# An antibody Fv at an arginine-rich surface of a putative oxidoreductase

The starting design was an antibody Fv set against the loops, helices and strands of a putative oxidoreductase from Pseudomonadota.

Target: MATSNVVFITGATSGFGEAAAQVFADAGWSLVLSGRRYPRLKALQDRLVARVPVHIIELDVRDSEAVAAAVASLPADFADITTLINNAGLALSPLPAQEVGAGGLEKR

Starting design: VH: QVQLVQSGAEVKKPGSSVKVSCKASGGIFRNDDFHWVRQAPGQGLEWMGIIYLLFDTIYYNQRFKGRVTITADESTSTAYMELSSLRSEDTAVYYCAREKGSEIIGLGMDVWGQGTLVTVSS VL: DIVMTQTPLSLSVTPGQPASISCRSSQSLRPSSGANALHWYLQKPGQSPQLLIYEASNRESGVPDRFSGSGSGTDFTLKISRVEAEDVGVYYCMQDIQEPVTFGQGTKLEIK

Here is the predicted structure of the unmutated complex.
């Protein structure tokens, strides 16, 4: 029995977020991709979903209530977040945030 | 700032194909999304499809499925739209339009090409 | 497909007077936690369309402040507080919440 690795990426359809999505997909991780443009998220998902499980969430990370609701509503296969990459809200700077914890997403 | 320059007007016979080019300058081509929109004489705007260059993903309006092929050449920063099996109803101005790929600032087709008139007549 | 219905389809306005254009969508254009995916374009005679308003209410750079957009969900409005001669053309609303992207029929604005 194998433990699935799940990465949650904000700002996923921008250049840095997309690059992160690609790297983790190549490593066989399941992806939770979030961003403000659902059609663009769908396009990224369609490219990757044959390789790894991909869940998309249209989400403005500045709306903390929507963020909490989105995280709480994650499907079971994606709920145990291994790593968060917080790329949203950064003006031209990626957030190299790695969260390693059993059973979920942990704030750093 | 991004500018889009399209190929020149064309006159085509029914049953033939046309390929319209859209050369982008002033930005990073791969980071942006490119739409194709047409407008028949005296009519409104009709969306044909989009290419998401960063993801190598293309969507077509199903009204055109099978007749429209959208491609791009990153080495020349040029997007292409090819429409096959032309009919007289395909007489229109064909536009390319760029949508910025940013998730942080403004959305929408903020830069348009000058349009390419394609006339289909016997 | 999401149907976009504009009213009126034609407007004739005395310079300096306000104008208002309505756009209604067949489905909500508000994503679960984001801005409305509704945009306004102007096509001046003989020109390509140009973006005026994005996400229902934000003016594109260089657009005069006499243009404003409002609305949410399925009902949206573009207002011009004082129409000028340069505002002549056809106005289109557009949704991009889902493919295919669809436009309203257009509203032709003319000066009396």
């Amino acid at each position: 029995m194998a433990t699935s690795n799940v990465v949650f990426i904000t700002g996923a359809t921008s250049g840095f977020g997309e690059a992160a999505a690609q790297v983790f997909a190549d490593a066989g991780w399941s992806l939770v991709l979030s961003g403000r443009r659902y059609p663009r998220l769908k396009a990224l998902q369609d490219r990757l979903v044959a390789r790894v499980p991909v869940h998309i969430i249209e989400l403005d990370v500045r709306d903390s209530e929507a963020v909490a609701a989105a995280v709480a509503s994650l499907p079971a296969d994606f709920a145990d977040i291994t790593t968060l990459i917080n790329n949203a809200g950064l003006a031209l700077s990626p957030l190299p945030a790695q969260e390693v914890g059993a059973g979920g997403l942990e704030k750093r | 700032q991004v500018q889009l320059v399209q190929s020149g007007a064309e006159v085509k016979k029914p049953g033939s194909s046309v390929k319209v080019s859209c050369k982008a300058s002033g930005g990073i081509f791969r980071n942006d999304d490119f739409h194709w929109v047409r407008q028949a004489p005296g009519q409104g705007l009709e969306w044909m499809g989009i290419i998401y260059l960063l993801f190598d993903t293309i969507y077509y309006n199903q009204r055109f499925k099978g007749r429209v092929t959208i491609t791009a050449d990153e080495s020349t920063s040029t997007a292409y739209m090819e429409l096959s099996s032309l009919r007289s109803e395909d007489t229109a101005v064909y536009y390319c339009a760029r949508e910025k790929g940013s998730e942080i600032i403004g959305l929408g087709m903020d830069v348009w090409g000058q349009g390419t008139l394609v006339t289909v007549s016997s | 497909d999401i149907v976009m219905t504009q009213t009126p389809l034609s407007l004739s306005v005395t310079p300096g007077q306000p104008a208002s254009i309505s756009c209604r969508s067949s489905q909500s254009l508000r994503p679960s936690s984001g801005a409305n995916a509704l945009h306004w374009y102007l096509q001046k005679p003989g020109q390509s369309p140009q973006l005026l308003i994005y996400e229902a209410s934000n003016r594109e750079s260089g657009v005069p402040d006499r243009f404003s957009g409002s609305g949410s969900g399925t009902d949206f409005t573009l207002k011009i507080s004082r129409v000028e001669a340069e505002d002549v053309g056809v106005y289109y609303c557009m949704q991009d919440i889902q493919e295919p992207v669809t436009f309203g029929q257009g509203t032709k604005l003319e000066i009396k």

Numbering is sequential along each chain. Heavy-chain Y52, F55, T57 and Y59 gathered around target A43, while heavy-chain E103 hydrogen-bonded to the target loop carrying T13. Heavy-chain D33 formed salt bridges with target R37 and R40, and CDR-L1 lay against target E58. All structures and outcomes here were computed, and none was confirmed by experiment.

## Around target R37 and E58

Heavy-chain E99, which lay against target R37 in a salt bridge, was changed to D. This rendered the binder more potent in the prediction, and the variant became the working design. D99 kept the bridge, though heavy-chain D33 lost its own to R37. The shorter acid may have fitted the space better.

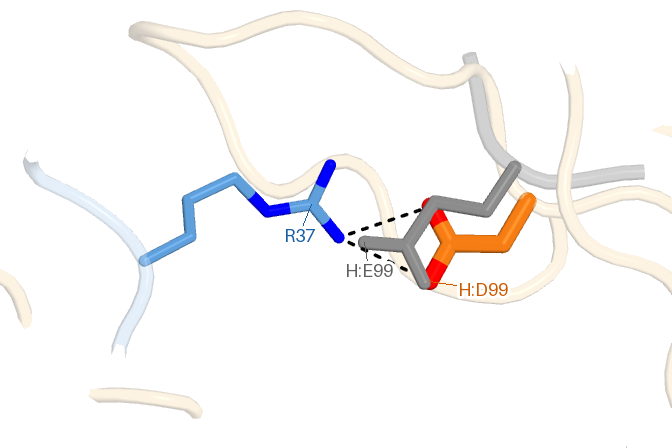
Heavy-chain E to D at position 99 beside target R37, with the old side chain gray, the new one orange and the target blue. The close-ups each come from a single predicted structure, whose polar contacts are dashed; the description keeps to bonds found in a majority of the models.

The light chain then took S to T at position 32 and S to D at position 33. S32 had grazed target E58, and S33 had hydrogen-bonded to it. This variant was predicted to bind far worse. It could not be placed reliably, perhaps because position 33 now set a larger, acidic group beside a glutamate.

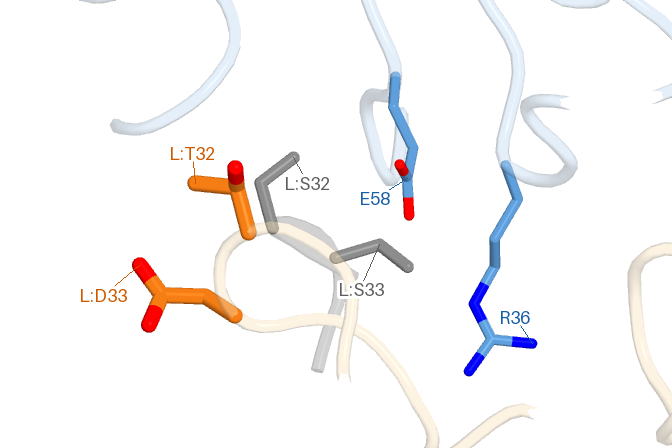
Light-chain S to T at position 32 and S to D at position 33, overlaid on the earlier pose with target R36 and E58.

## CDR-H2 and the helical face

Heavy-chain F to T at position 55 accompanied light-chain P to R at position 31. F55 had nestled among target T13, E18, R40, A43 and L44, and P31 against target E58. The expected effect on affinity was strongly detrimental. No dependable pose emerged. Losing the broad aromatic contact was a plausible cause, but was not isolated.

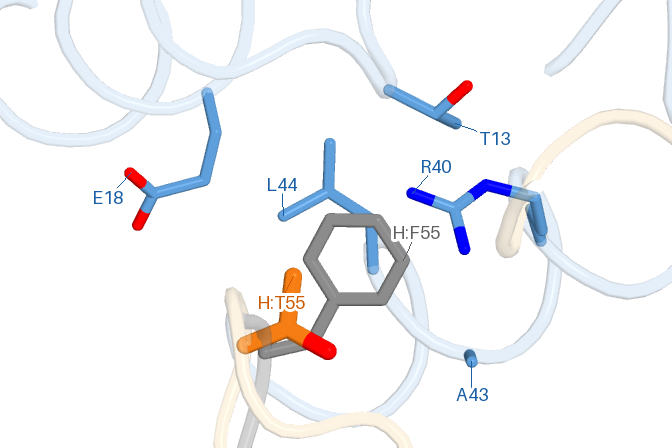
Heavy-chain F to T at position 55, overlaid on the earlier pose with target T13, E18, R40, A43 and L44.

Heavy-chain T to Y at position 57 and D to Y at position 99 replaced residues that bonded to the target's A43 backbone and R37, respectively. Against the working design, the predicted outcome was a large loss. The binder's placement was uncertain, and either ring might have crowded its site.

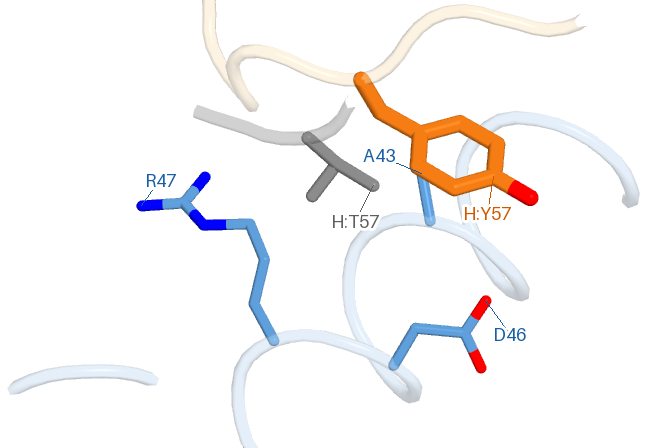
Heavy-chain T to Y at position 57, with target A43, D46 and R47.

## CDR-L1 and CDR-H3

Light-chain S to D at position 33 was also made alone, replacing the hydroxyl bonded to target E58. It rendered the binder far less potent in the model. Although no reliable pose was available, aspartate evidently sufficed for the loss, possibly through size and charge repulsion.

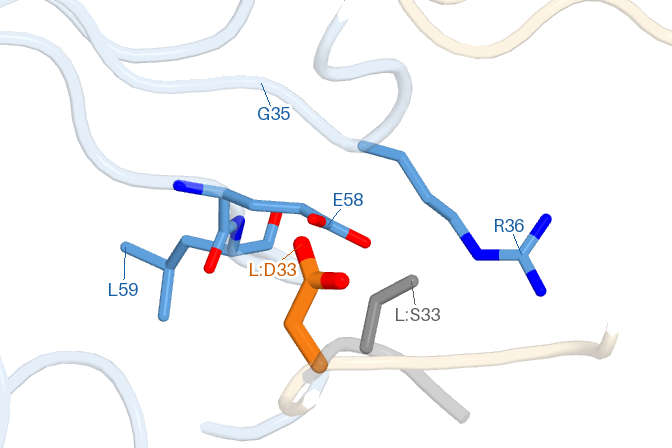
Light-chain S to D at position 33, overlaid on the earlier pose with target G35, R36, E58 and L59.

Light-chain S to H at position 33 replaced the same serine, and the variant was predicted to bind worse. Histidine only skimmed target I57 through D60 and A70, suggesting that a ring could not reproduce serine's close hydrogen bond.

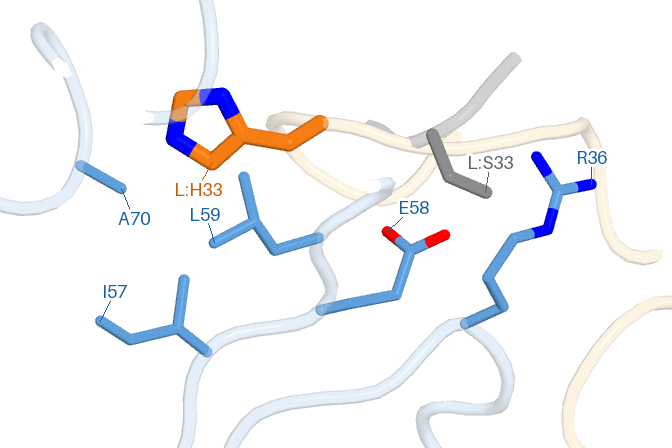
Light-chain S to H at position 33, with target R36, I57, E58, L59 and A70.

The heavy chain next took G to E at position 101 and S to E at position 102. G101 had brushed target R37 and R40, and the S102 backbone had bonded to R37. The computed effect on affinity was detrimental. E101 met target S14 and R40, but E102 only grazed R37. Heavy-chain E103 lost its bonds to the target's T13 and S14 backbone, so the loop had probably shifted.

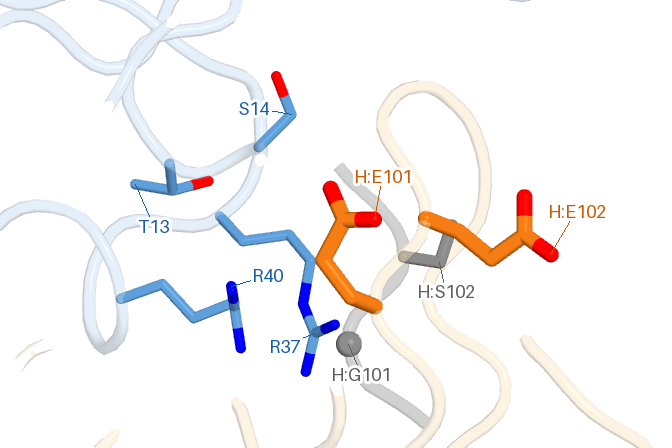
Heavy-chain G to E at position 101 and S to E at position 102, with target T13, S14, R37 and R40.

Heavy-chain I to L at position 105, at the fringe of target R37, came with light-chain S to T at position 33, the partner of target E58. The predicted outcome was a large loss. L105 brushed target R36, while T33 bonded to the E58 backbone and met target A66. CDR-H3 gained some contacts but lost bonds to target S14, R36 and R37. Either substitution could have disturbed the fit.

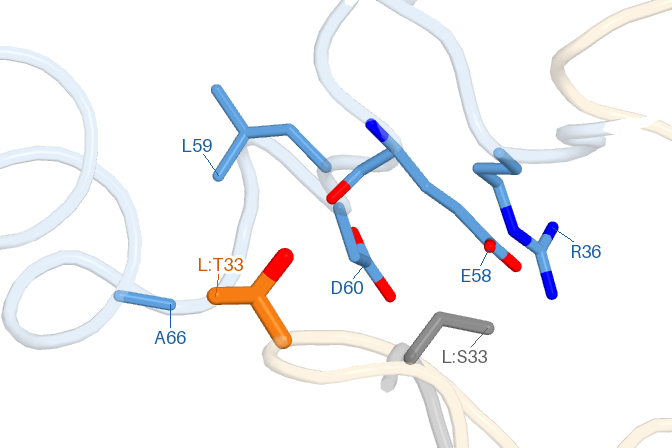
Light-chain S to T at position 33, with target R36, E58, L59, D60 and A66.

Heavy-chain G to N at position 106 and light-chain S to V at position 32 altered residues that scarcely reached target R37 and E58, respectively. Together they raised predicted potency, and both entered the working design. N106 lay against R37 and hydrogen-bonded to it, while V32 rested on E58 and bonded to it through its own backbone. Either closer contact could explain the gain.

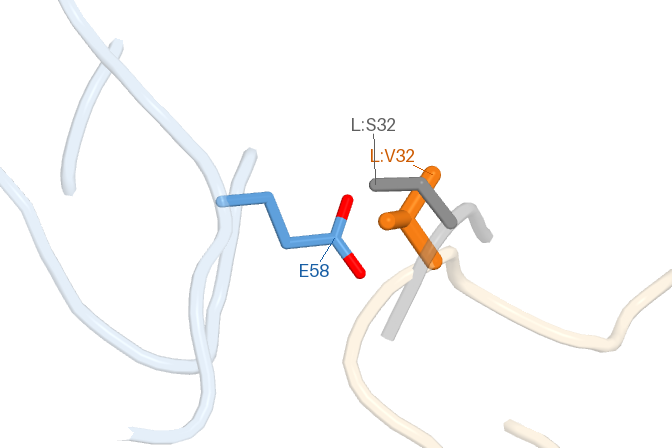
Light-chain S to V at position 32, with target E58.

## The target segment from R36 to P39

Light-chain E to Y at position 99 replaced a residue in faint contact with target P39. This variant was expected to bind far worse. Tyrosine settled against P39, but light-chain S33 lost hydrogen bonds to target R36 and E58, suggesting that the ring displaced CDR-L1.

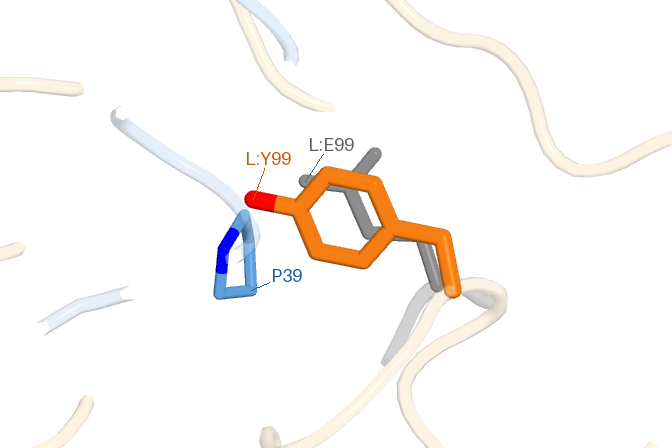
Light-chain E to Y at position 99, with target P39.

For heavy-chain I to D at position 105, where isoleucine had grazed target R37, no appreciable effect on affinity was expected, and the substitution was not kept. Aspartate only brushed target R36, and polar contacts gained and lost elsewhere may have cancelled.

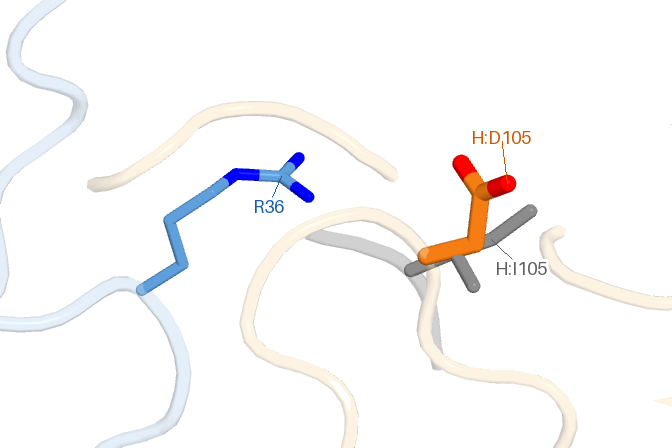
Heavy-chain I to D at position 105, with target R36.

## From the target helices to R36

Heavy-chain T to L at position 57 replaced the threonine that rested on target A43 and bonded to its backbone. The modelled outcome was a large loss. The complex could not be modelled with confidence, but leucine, like tyrosine, probably could not stand in for a compact side chain bearing a hydroxyl.

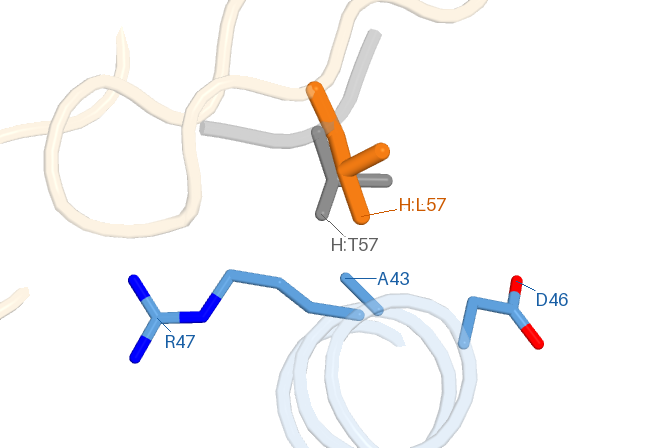
Heavy-chain T to L at position 57, with target A43, D46 and R47.

Heavy-chain G to D at position 101, near target R37 and R40, was paired with light-chain S to Y at position 33, where serine engaged target R36, E58 and L59. The pair rendered the binder far less potent in the prediction. D101 formed a salt bridge with R40, but Y33 lay against target L59 and A66 without serine's hydrogen bonds. Heavy-chain T57 also lost its bond to target A43. These losses probably outweighed the new charge pairing.

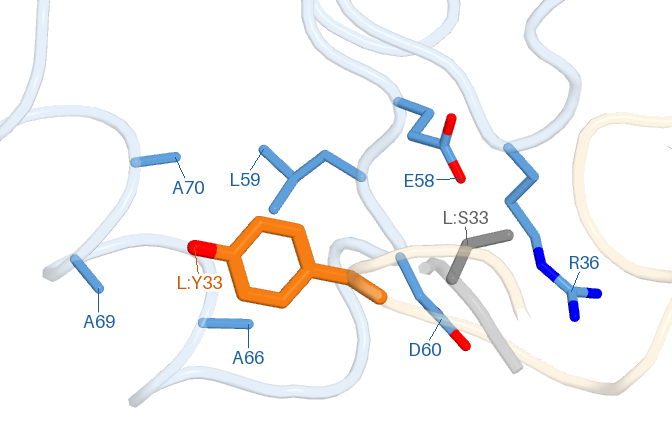
Light-chain S to Y at position 33, with target residues including R36, E58, L59 and A66.

Heavy-chain L to R at position 54 came with light-chain A to W at position 35. L54 had contacted target G15, E18 and R47, and A35 had just reached target R36. The variant was predicted to bind about as well and was set aside. R54 retained only E18 while W35 leaned on R36, possibly an even trade.

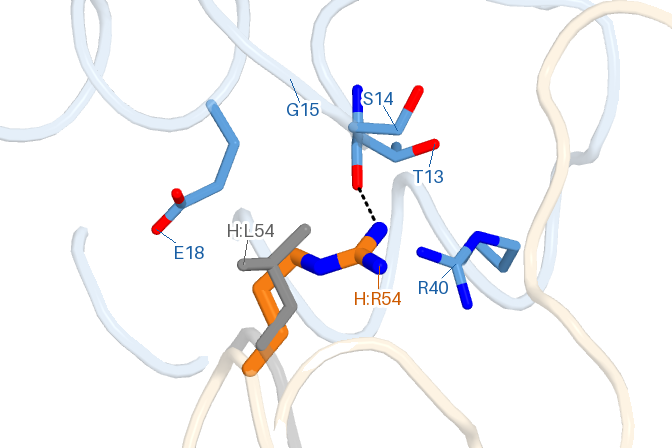
Heavy-chain L to R at position 54, with target T13, S14, G15, E18 and R40.

## The light-chain loops

The light chain took P to Q at position 31, which had grazed target E58, and E to F at position 60, which had no persistent target contact. The predicted effect on affinity was beneficial, and both joined the working design. Q31 only brushed target R36 and E58, and F60 still lacked a steady partner, so their own contacts did not explain the gain. Among shifts elsewhere, heavy-chain I104 met target L92.

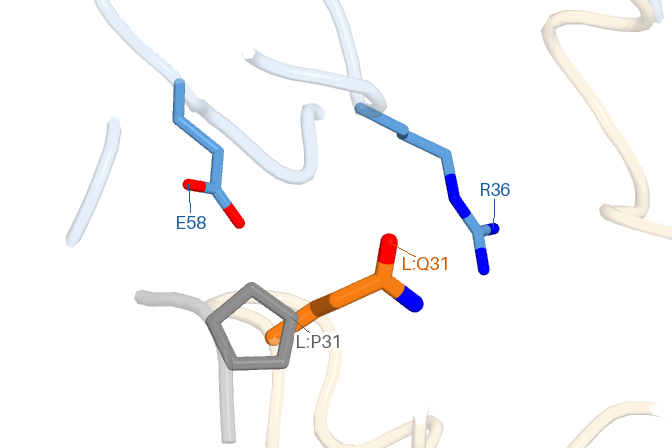
Light-chain P to Q at position 31, with target R36 and E58.

Light-chain D to Y at position 96 removed an acid that formed a salt bridge with target R37. Relative to the working design, the computed outcome was a large loss. Tyrosine merely skimmed target P39, probably leaving the charge of R37 less well compensated.

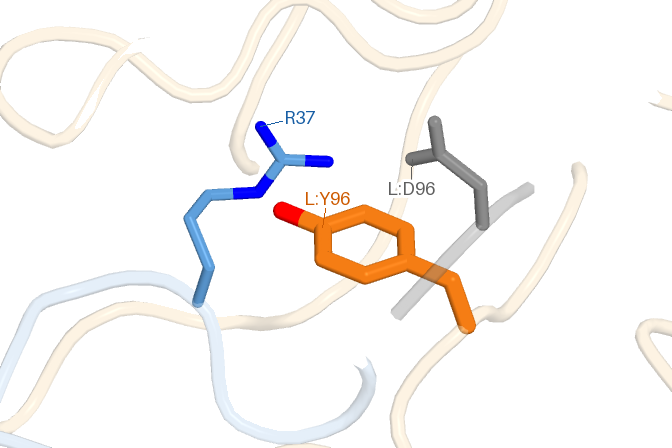
Light-chain D to Y at position 96, with target R37.

## The whole interface

The best design carried heavy-chain D99 and N106 with light-chain Q31, V32 and F60, and was predicted to bind far better than the starting design.

Its sequence: VH: QVQLVQSGAEVKKPGSSVKVSCKASGGIFRNDDFHWVRQAPGQGLEWMGIIYLLFDTIYYNQRFKGRVTITADESTSTAYMELSSLRSEDTAVYYCARDKGSEIINLGMDVWGQGTLVTVSS VL: DIVMTQTPLSLSVTPGQPASISCRSSQSLRQVSGANALHWYLQKPGQSPQLLIYEASNRFSGVPDRFSGSGSGTDFTLKISRVEAEDVGVYYCMQDIQEPVTFGQGTKLEIK

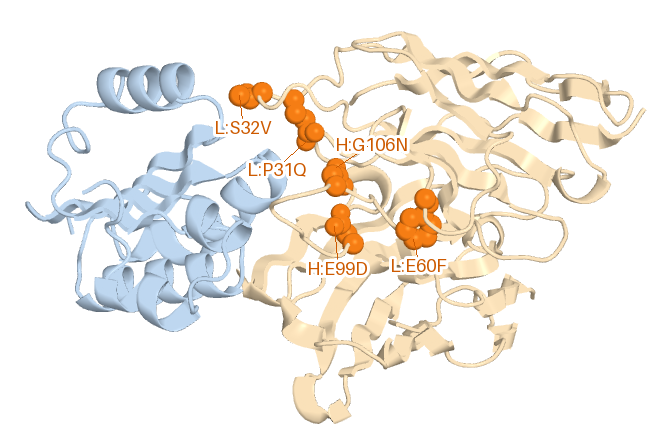
The final complex, with the target pale blue, the binder pale orange and side chains that differ from the start as orange spheres.

The predictions favored short acids around target R37, at heavy-chain 99 and light-chain 96. They also favored small hydroxyl side chains at close hydrogen-bonding sites: heavy-chain T57 against target A43, and light-chain S33 near target R36 and E58. Paired substitutions lent less certain support to an aromatic at heavy-chain 55, an amide at heavy-chain 106 and valine at light-chain 32. Heavy-chain E103 held the target's T13 loop but was never varied.

The predictions disfavored tyrosine at light-chain 96 or 99, larger residues at heavy-chain 57 and every tested replacement of light-chain S33. At this surface, added bulk tended to fare badly when it cost an existing hydrogen bond or salt bridge.